The surface this nanobody covers on the U-box domain of Arabidopsis thaliana U-box domain-containing protein 54 is made largely of loops, set beside a helix that presents a tryptophan and a lysine. Every structure here is modeled, so read each effect on binding as a prediction, not a measurement.

The target sequence is PRLEDFKCPISMEIMRDPHVAADGFTYEAEEFRKWLRSGGRTSPKTNKPLENHNLVPNHTLRIIIKDWLEKNPNY

The starting binder is EVQLVESGGGLVQPGRSLTLSCAASGSTLIDVLAGWYRQAPGKQRELVAAINGGQVLYADSVKGRFTISRDNAKNSIYLQMNSLRPEDTALYYCARIEFGDSFSAYWGQGTQVTVSS

Predicted complex (target, then binder):
Amino acid sequence: PRLEDFKCPISMEIMRDPHVAADGFTYEAEEFRKWLRSGGRTSPKTNKPLENHNLVPNHTLRIIIKDWLEKNPNY
Amino acid sequence: EVQLVESGGGLVQPGRSLTLSCAASGSTLIDVLAGWYRQAPGKQRELVAAINGGQVLYADSVKGRFTISRDNAKNSIYLQMNSLRPEDTALYYCARIEFGDSFSAYWGQGTQVTVSS
Repeated sequence: PRLEDFKCPISMEIMRDPHVAADGFTYEAEEFRKWLRSGGRTSPKTNKPLENHNLVPNHTLRIIIKDWLEKNPNY
Repeated sequence: EVQLVESGGGLVQPGRSLTLSCAASGSTLIDVLAGWYRQAPGKQRELVAAINGGQVLYADSVKGRFTISRDNAKNSIYLQMNSLRPEDTALYYCARIEFGDSFSAYWGQGTQVTVSS
């Protein structure tokens, strides 16, 4: 599933700034930051405690999404 | 098979309240990411509110006016919408996010909310 891999699991929108969270999944950074601010404790996916609240840019995915959007301008 | 059924939409005047319900069958809404999304004509679907366990998240545009809640015994989530405005007019969908190696979502058919004089 190509397009689903580009979407944030929280917002269900194509990510512009994908980041990997401590649960190993990629989210839109600002959506994950909102999730942390609202509770600050658990993975949106697993509902288990996050080991930390760091976000690491997913540069490869950002490039793939950018290239896809350039090739699909009407999306 | 997983089914989500939304209800509670309608036509209301600005400033009034509505409660939306989403009942799930075929799977639980406990300890999963679930929420309410809405789509107005000509716009992309947007997150309204999300819940997993004891954590909730609201879109900035509805914070303070809308409340998401869950009733585990009824396998349902709710959206209490207060102080409704014309810009809240949309088709409201309940969704349950399923995670595996990638993710997918189960969506209901939607319930229309129209806020107009």

Residues are numbered sequentially along each chain, not by an antibody scheme. All edits are to the binder, and each variant is compared with the working design, meaning the best so far.

In CDR2, Asn52 lies against target Trp35 and Asn47 and hydrogen-bonds to the backbone of target Pro44, while Gln55 touches target Trp35 and bonds to its backbone. Is there any binding penalty from Asn52 to Leu with Gln55 to Asn? None; the prediction is a bonus, and this becomes the working design. Leu52 rests on target Trp35, Pro44 and Asn47. Asn55 fits against target Trp35 and Ser38 through Gly40, hydrogen-bonding to Ser38 and the Gly40 backbone. A short amide may suit this glycine-rich turn, though the edits come together and CDR3 also shifts its contacts toward target Lys45.

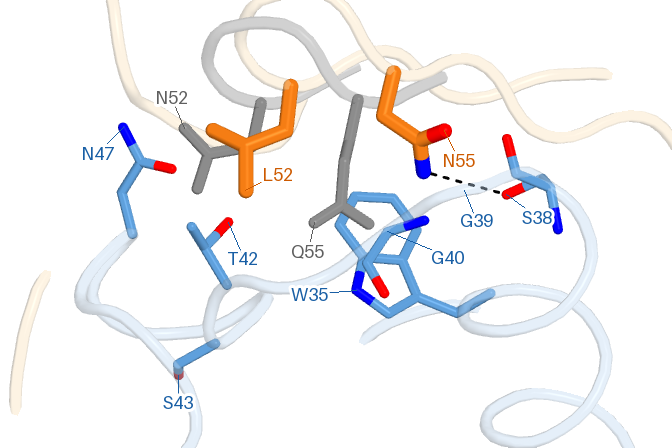
Gln55 to Asn and Asn52 to Leu, old side chains gray and new ones orange, with target residues including Trp35, Ser38 and Gly40 in blue. Dashes in these pictures mark polar contacts in a single prediction; some don't hold up in repeat predictions, and the text doesn't count them.

Binder Asp31 hydrogen-bonds to target Asn47, which binder Leu52 also touches. What is the verdict on Asp31 to Asn with Leu52 to Gln? Neutral, by prediction, so neither is kept. Asn31 only grazes target Asn47, but Gln52 hydrogen-bonds to target Thr42 and the backbone of Ser43 and Pro44. The new bonds may offset the lost one.

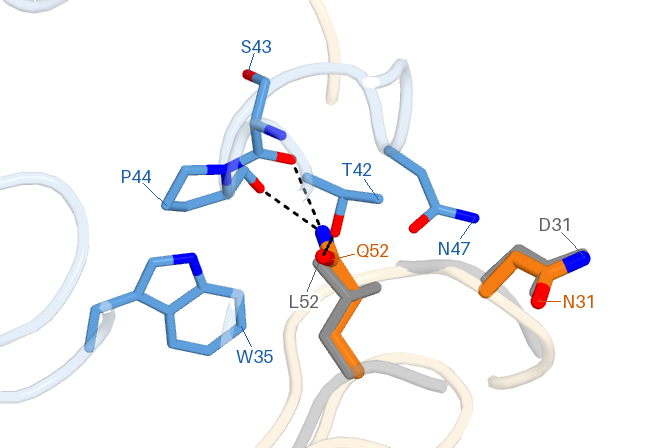
Leu52 to Gln and Asp31 to Asn, with target Trp35, Thr42, Ser43, Pro44 and Asn47.

Binder Leu52 sits among target Trp35, Pro44 and Asn47, and binder Ile97 touches target Met12 and Lys45. Does Leu52 to Tyr with Ile97 to Met give the target a stronger partner? No, a far weaker one is predicted. No reliable bound arrangement emerges, so there are no contacts to read, but tyrosine may be too bulky here.

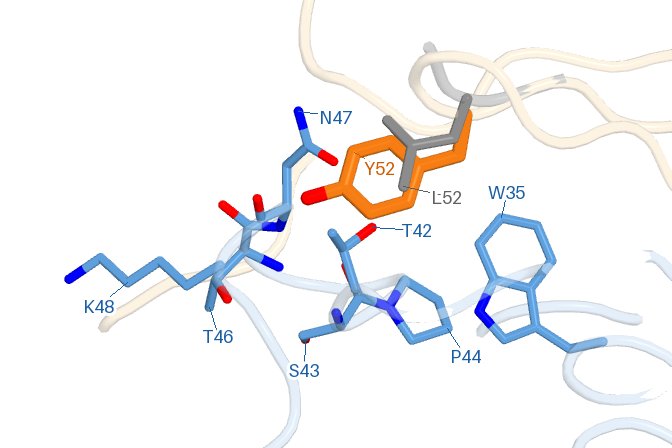
Leu52 to Tyr laid onto the working design's pose, near target Trp35, Pro44 and Asn47.

Binder Asn55 bonds to target Ser38 and Gly40, and the backbone of binder Gly100 bonds to target Lys45. Does Asn55 to Leu with Gly100 to Glu help or hurt? It hurts predicted binding badly. Leu55 still covers the turn but makes no hydrogen bonds, and binder positions 98 and 100 lose their backbone bonds to target Lys45. Either loss could be responsible.

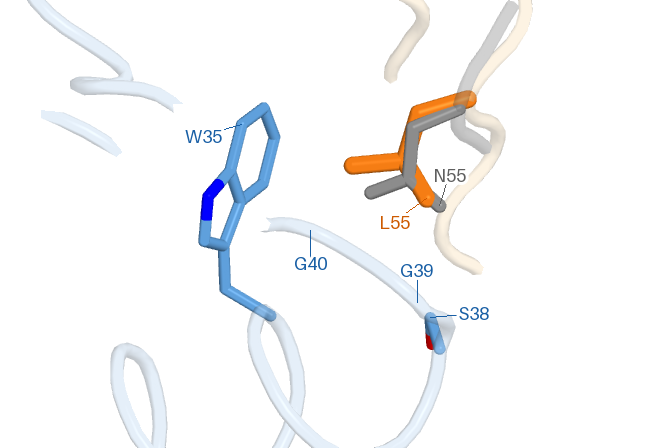
Asn55 to Leu, with target Trp35, Ser38, Gly39 and Gly40.

Binder Leu33, in CDR1, touches target Ile10 and shares target Trp35 with binder Leu52. Does Leu33 to Ile with Leu52 to Lys enhance binding? No, it sharply reduces predicted binding, and the binder's placement becomes uncertain. A long, charged lysine may fit poorly beside the tryptophan, and isoleucine's different branching could also disturb the packing.

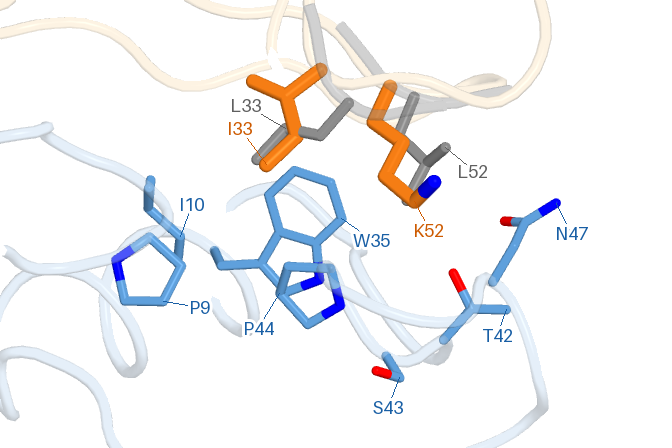
Leu52 to Lys and Leu33 to Ile, with target Ile10, Trp35, Pro44 and Asn47.

Asp31 to Glu lengthens the side chain that bonds to target Asn47, and Leu33 to His replaces one lying on target Ile10 and Trp35. Is this variant a poorer binder? Yes, far poorer in the prediction, with no trustworthy model of the complex. Polar histidine may be a poor match for that nonpolar patch, though the longer acid could contribute.

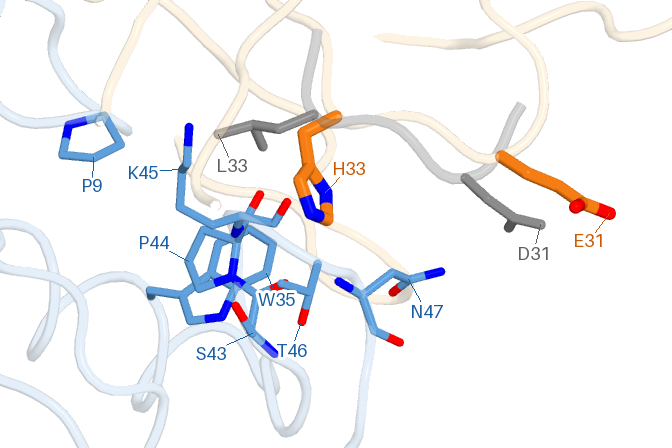
Leu33 to His and Asp31 to Glu overlaid on the working design's pose, near target Trp35, Pro44 and Asn47.

Binder Leu52 contacts target Trp35, Pro44 and Asn47, and the backbone of binder Val56 bonds to target Ser38. Any penalty from Leu52 to Asn with Val56 to Thr? None is predicted, and no bonus either, so the working design stays. Asn52 bonds to the backbone of target Pro44 and Lys45, while binder positions 55 and 56 lose their bonds to target Ser38. Position 52 seems to accept an amide about as readily as leucine, and the Ser38 bonds appear dispensable here.

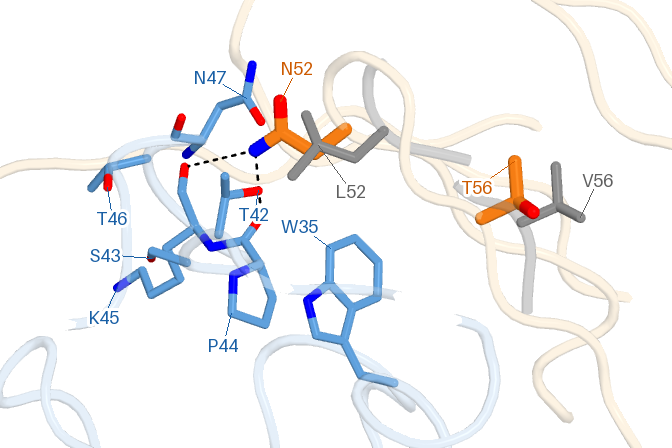
Leu52 to Asn and Val56 to Thr, with target Trp35, Pro44, Lys45 and Asn47.

In CDR3, Phe99 rests on target Thr46, and Phe103 only brushes target Arg2, Glu4, Asp5 and Lys45. The verdict on Phe99 to His with Phe103 to Arg? Beneficial for predicted binding, and both edits join the working design. His99 keeps the contact with target Thr46, and Arg103 forms a salt bridge with target Asp5, despite the like charge of target Arg2 nearby. The charge pairing may help, but its effect cannot be separated from that of His99.

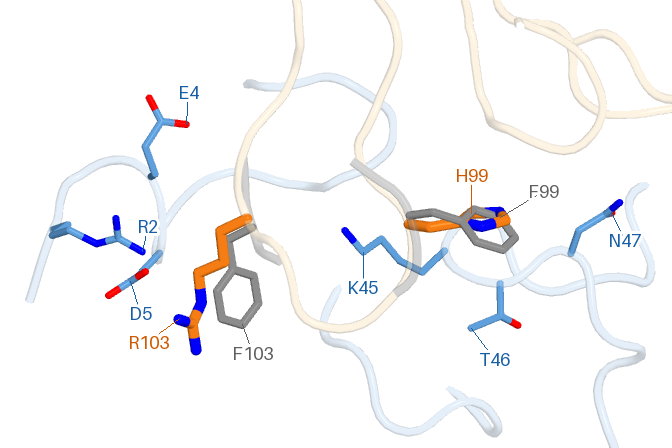
Phe103 to Arg and Phe99 to His, with target Arg2, Glu4, Asp5 and Thr46.

Binder Ala105 just reaches target Met12, while binder Leu52 sits against target Trp35. Does Leu52 to Tyr with Ala105 to Met make a stronger partner? No, a much weaker one is expected, and its position on the target is unresolved. Tyr52 has now fared badly with two different companions, which points toward crowding at 52.

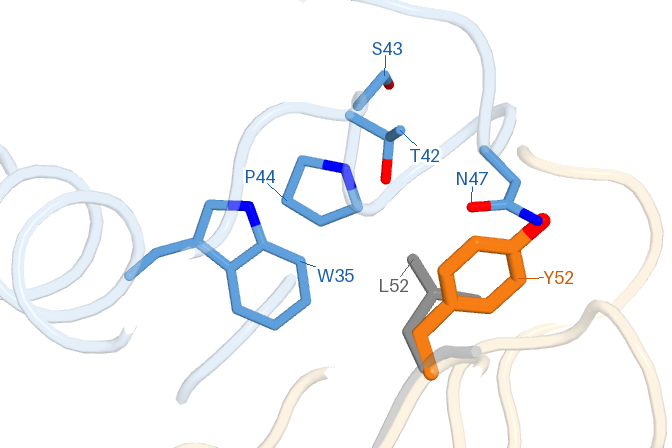
Leu52 to Tyr placed on the working design's pose, beside target Trp35, Thr42, Pro44 and Asn47.

Binder Leu33 and Leu52 both lean on target Trp35. Does Leu33 to Tyr with Leu52 to Arg help or hurt? It hurts greatly in the prediction, leaving no dependable complex to inspect. Both replacements are larger and more polar than leucine, and either might disrupt the fit around the tryptophan.

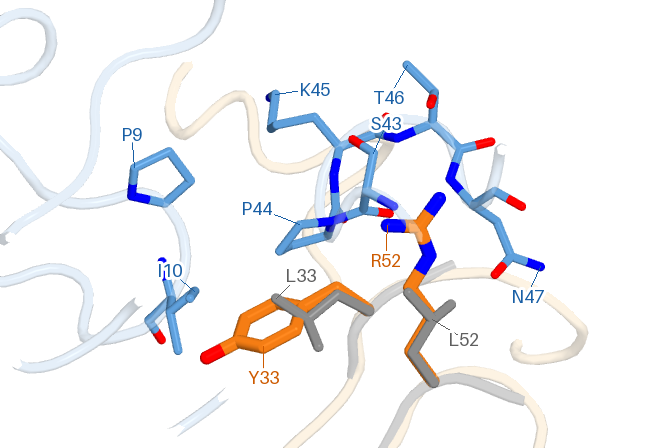
Leu52 to Arg and Leu33 to Tyr laid onto the working design's pose, near target Pro9, Ile10, Pro44 and Asn47.

Binder Asn55 bonds to the target's glycine turn, and binder Arg103 pairs with target Asp5. Does Asn55 to Asp with Arg103 to Lys enhance binding? No, predicted binding falls steeply. Asp55 touches target Trp35 and Gly40 without hydrogen bonds, and Lys103 finds no lasting contact. Both edits look conservative, but aspartate lacks asparagine's hydrogen-bond donor and lysine lacks arginine's broad charged tip, and either difference may matter.

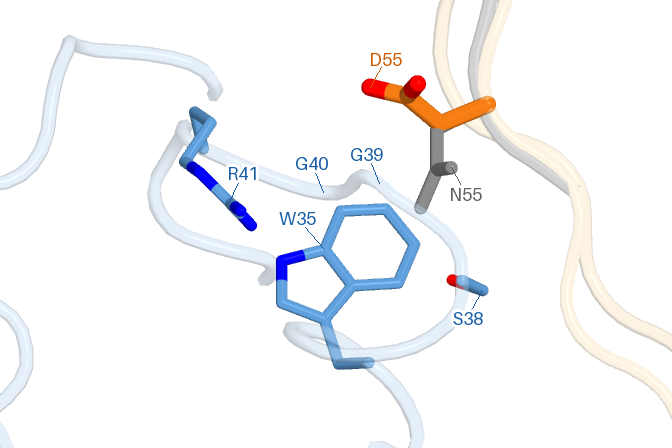
Asn55 to Asp, with target Trp35 and Ser38 through Arg41.

Asp101 to Glu extends a side chain that skims target Phe25, and Arg103 to Phe replaces the partner of target Asp5. Is this variant a poorer binder? No, it is predicted to be equivalent, and it is not carried forward. Glu101 still only skims target Phe25, while Phe103 lies against target Glu4 and Asp5. The salt bridge therefore looks replaceable, at least alongside Glu101.

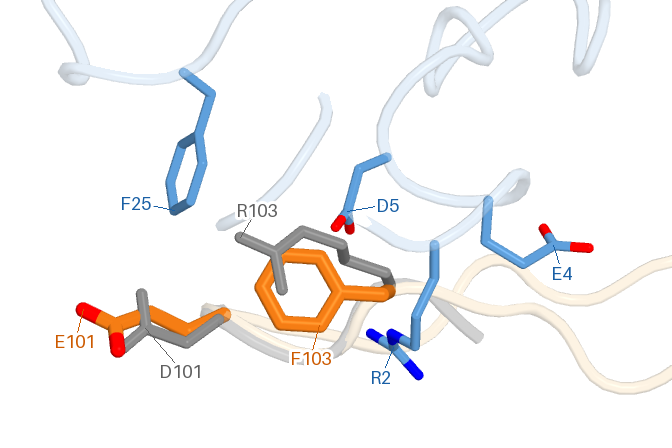
Arg103 to Phe and Asp101 to Glu, with target Arg2, Glu4, Asp5 and Phe25.

Binder Asn55 and the backbone of binder Val56 both bond to target Ser38. Any penalty from Asn55 to Phe with Val56 to Arg? Yes, a large predicted penalty. Phe55 covers the same target residues without hydrogen bonding, and Arg56 makes no stable contact. Simply covering the turn appears insufficient, although the arginine may share the blame.

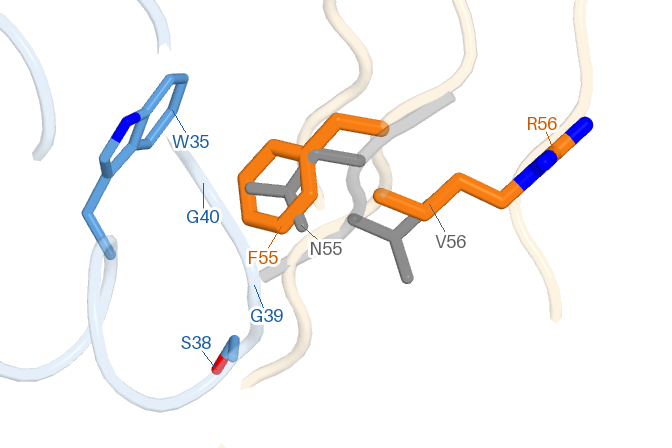
Asn55 to Phe and Val56 to Arg, with target Trp35, Ser38, Gly39 and Gly40.

Starting again from those two residues bonded to the target's turn, what is the verdict on Asn55 to Asp with Val56 to Tyr? Strongly detrimental to predicted binding. The modeled placement is too uncertain to explain why, but the result agrees with the earlier Asp55 variant.

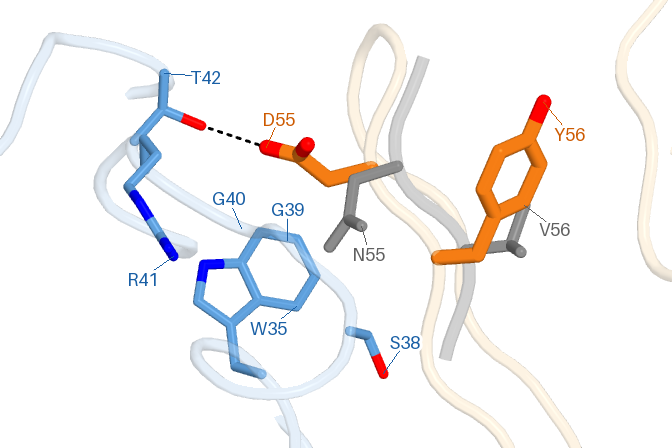
Asn55 to Asp and Val56 to Tyr, with target Trp35 and Ser38 through Thr42.

Binder Asp31 bonds to target Asn47, and binder Leu57 lies across target Lys34 and Trp35. Would Asp31 to Leu with Leu57 to Ile give the target a stronger partner? No, a far weaker one, by prediction. Leu31 loses the hydrogen bond, and Ile57 keeps target Trp35 but not Lys34. Since the Asn31 variant gives up the same bond at no net cost, the changed shape at 57 or a nonpolar residue at 31 may matter more.

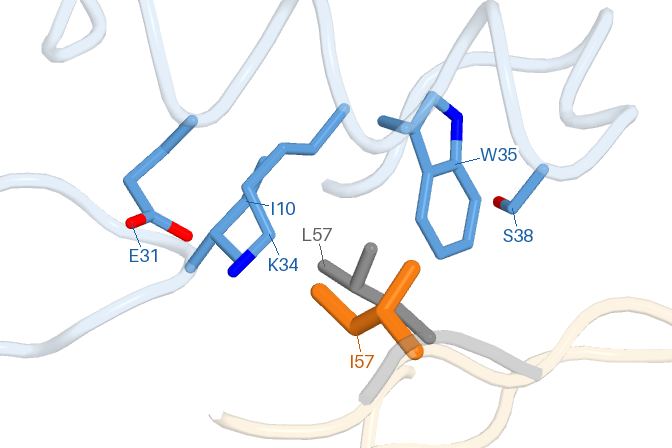
Leu57 to Ile, with target Ile10, Glu31, Lys34, Trp35 and Ser38.

Binder Asn55 bonds to target Ser38 and Gly40, and the backbone of binder Ser102 bonds to target Lys45. Does Asn55 to Ile with Ser102 to Gly help or hurt? It is predicted to hurt severely, and no convincing bound structure results. Isoleucine cannot supply the amide's bonds, and glycine may loosen CDR3.

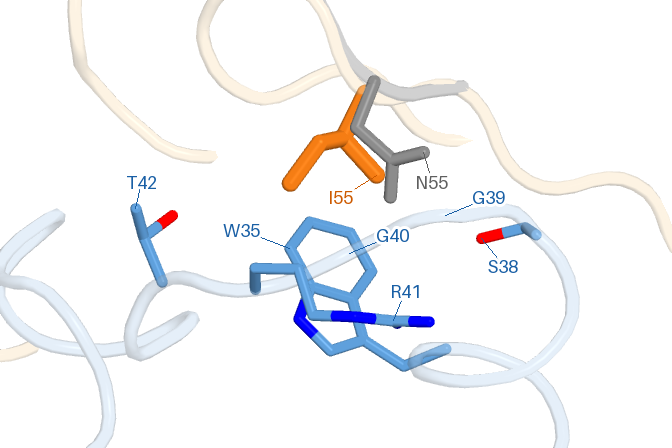
Asn55 to Ile overlaid on the working design's pose, near target Trp35 and Ser38 through Thr42.

Asn55 to Pro replaces the amide at the target's turn, and Asp101 to Asn removes a charge at the edge of target Phe25. Does this variant enhance binding? No, it reduces predicted binding. Pro55 touches target Trp35, Gly39 and Gly40 but makes no hydrogen bonds, while Asn101 stays marginal. The drop is smaller than with the other replacements of Asn55, perhaps because proline is compact and uncharged, though the companion edits differ.

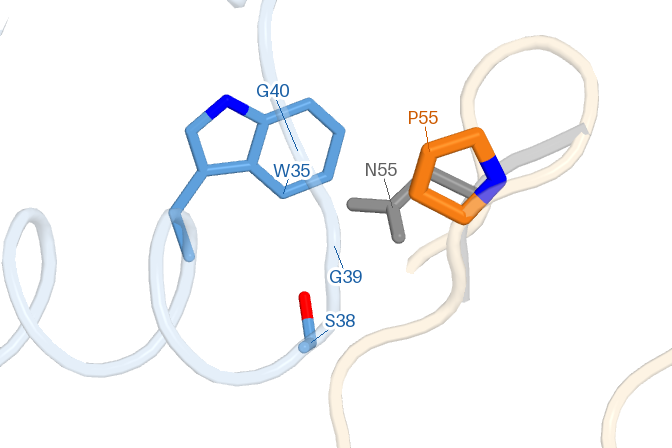
Asn55 to Pro, with target Trp35, Ser38, Gly39 and Gly40.

Binder His99 rests on target Thr46, and binder Asp101 hardly reaches target Phe25. Is the variant with His99 to Pro and Asp101 to Glu a poorer binder? No, it is predicted to be a better one, and it becomes the working design. Pro99 only grazes target Lys45, but Glu101 now lies against target Phe25. The earlier Glu101 variant lacks this closer contact, so proline may shape CDR3 in a way that brings the longer side chain into reach.

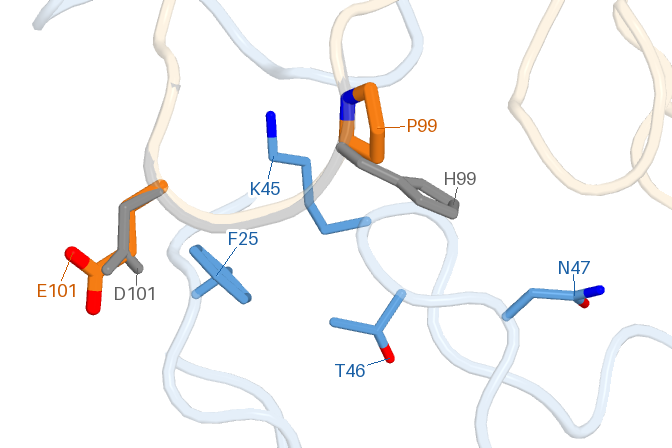
His99 to Pro and Asp101 to Glu, with target Phe25, Lys45, Thr46 and Asn47.

Binder Ala34 has no consistent target contact, and binder Arg103 still pairs with target Asp5. Any penalty from Ala34 to Ser with Arg103 to Phe? None is predicted, nor any bonus, so neither edit is kept. Ser34 likewise makes no lasting contact, and Phe103 again settles on target Glu4 and Asp5, where packing may make up for the lost salt bridge.

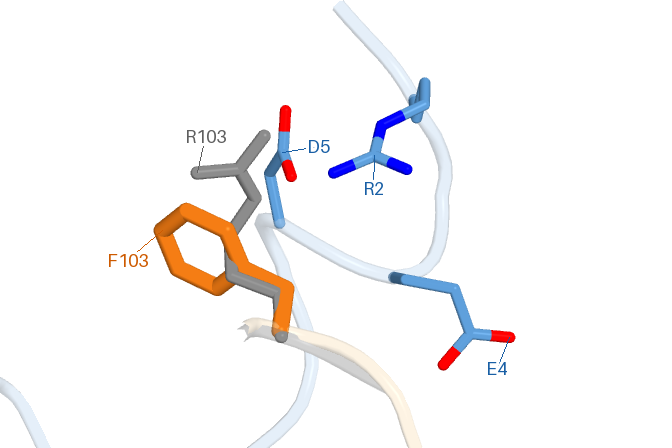
Arg103 to Phe, with target Arg2, Glu4 and Asp5.

The best design overall carries Asn52 to Leu, Gln55 to Asn, Phe99 to Pro, Asp101 to Glu and Phe103 to Arg. Its predicted binding is far better than that of the start, and its interface is modeled with confidence.

Its sequence is EVQLVESGGGLVQPGRSLTLSCAASGSTLIDVLAGWYRQAPGKQRELVAAILGGNVLYADSVKGRFTISRDNAKNSIYLQMNSLRPEDTALYYCARIEPGESRSAYWGQGTQVTVSS

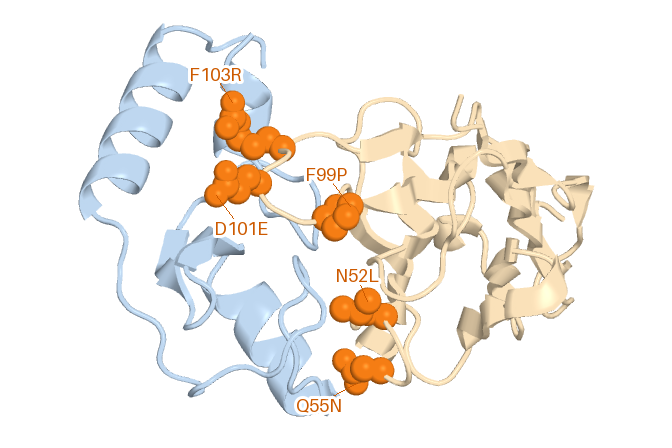
The whole final complex, target pale blue and binder pale orange, with side chains that differ from the start as orange spheres.

The predictions favor a binder that surrounds target Trp35 with moderately sized side chains: leucine at binder positions 33 and 57, and leucine, asparagine or glutamine at 52. At binder position 55 they favor asparagine, whose short, neutral amide can hydrogen-bond to the target's turn, notably the Gly40 backbone. Binder position 31 does well with aspartate and appears to tolerate asparagine.

In CDR3, they favor Pro99 together with Glu101, in a loop that reaches target Phe25 and offers backbone hydrogen bonds to target Lys45. Either arginine or phenylalanine serves at binder position 103. The framework also contributes in the model, with binder Tyr37 against target Ile10 through Met12, binder Trp107 on target Met12 and binder Asp60 paired with target Lys34, although no variant tests these residues.

The predictions disfavor tyrosine, lysine or arginine at binder position 52, nonpolar or acidic replacements for Asn55, and the substitutions tried at Leu33 and Leu57, even isoleucine. Because the edits come in pairs, these preferences are firmest where the pattern repeats with different companions, as it does at 52 and 55.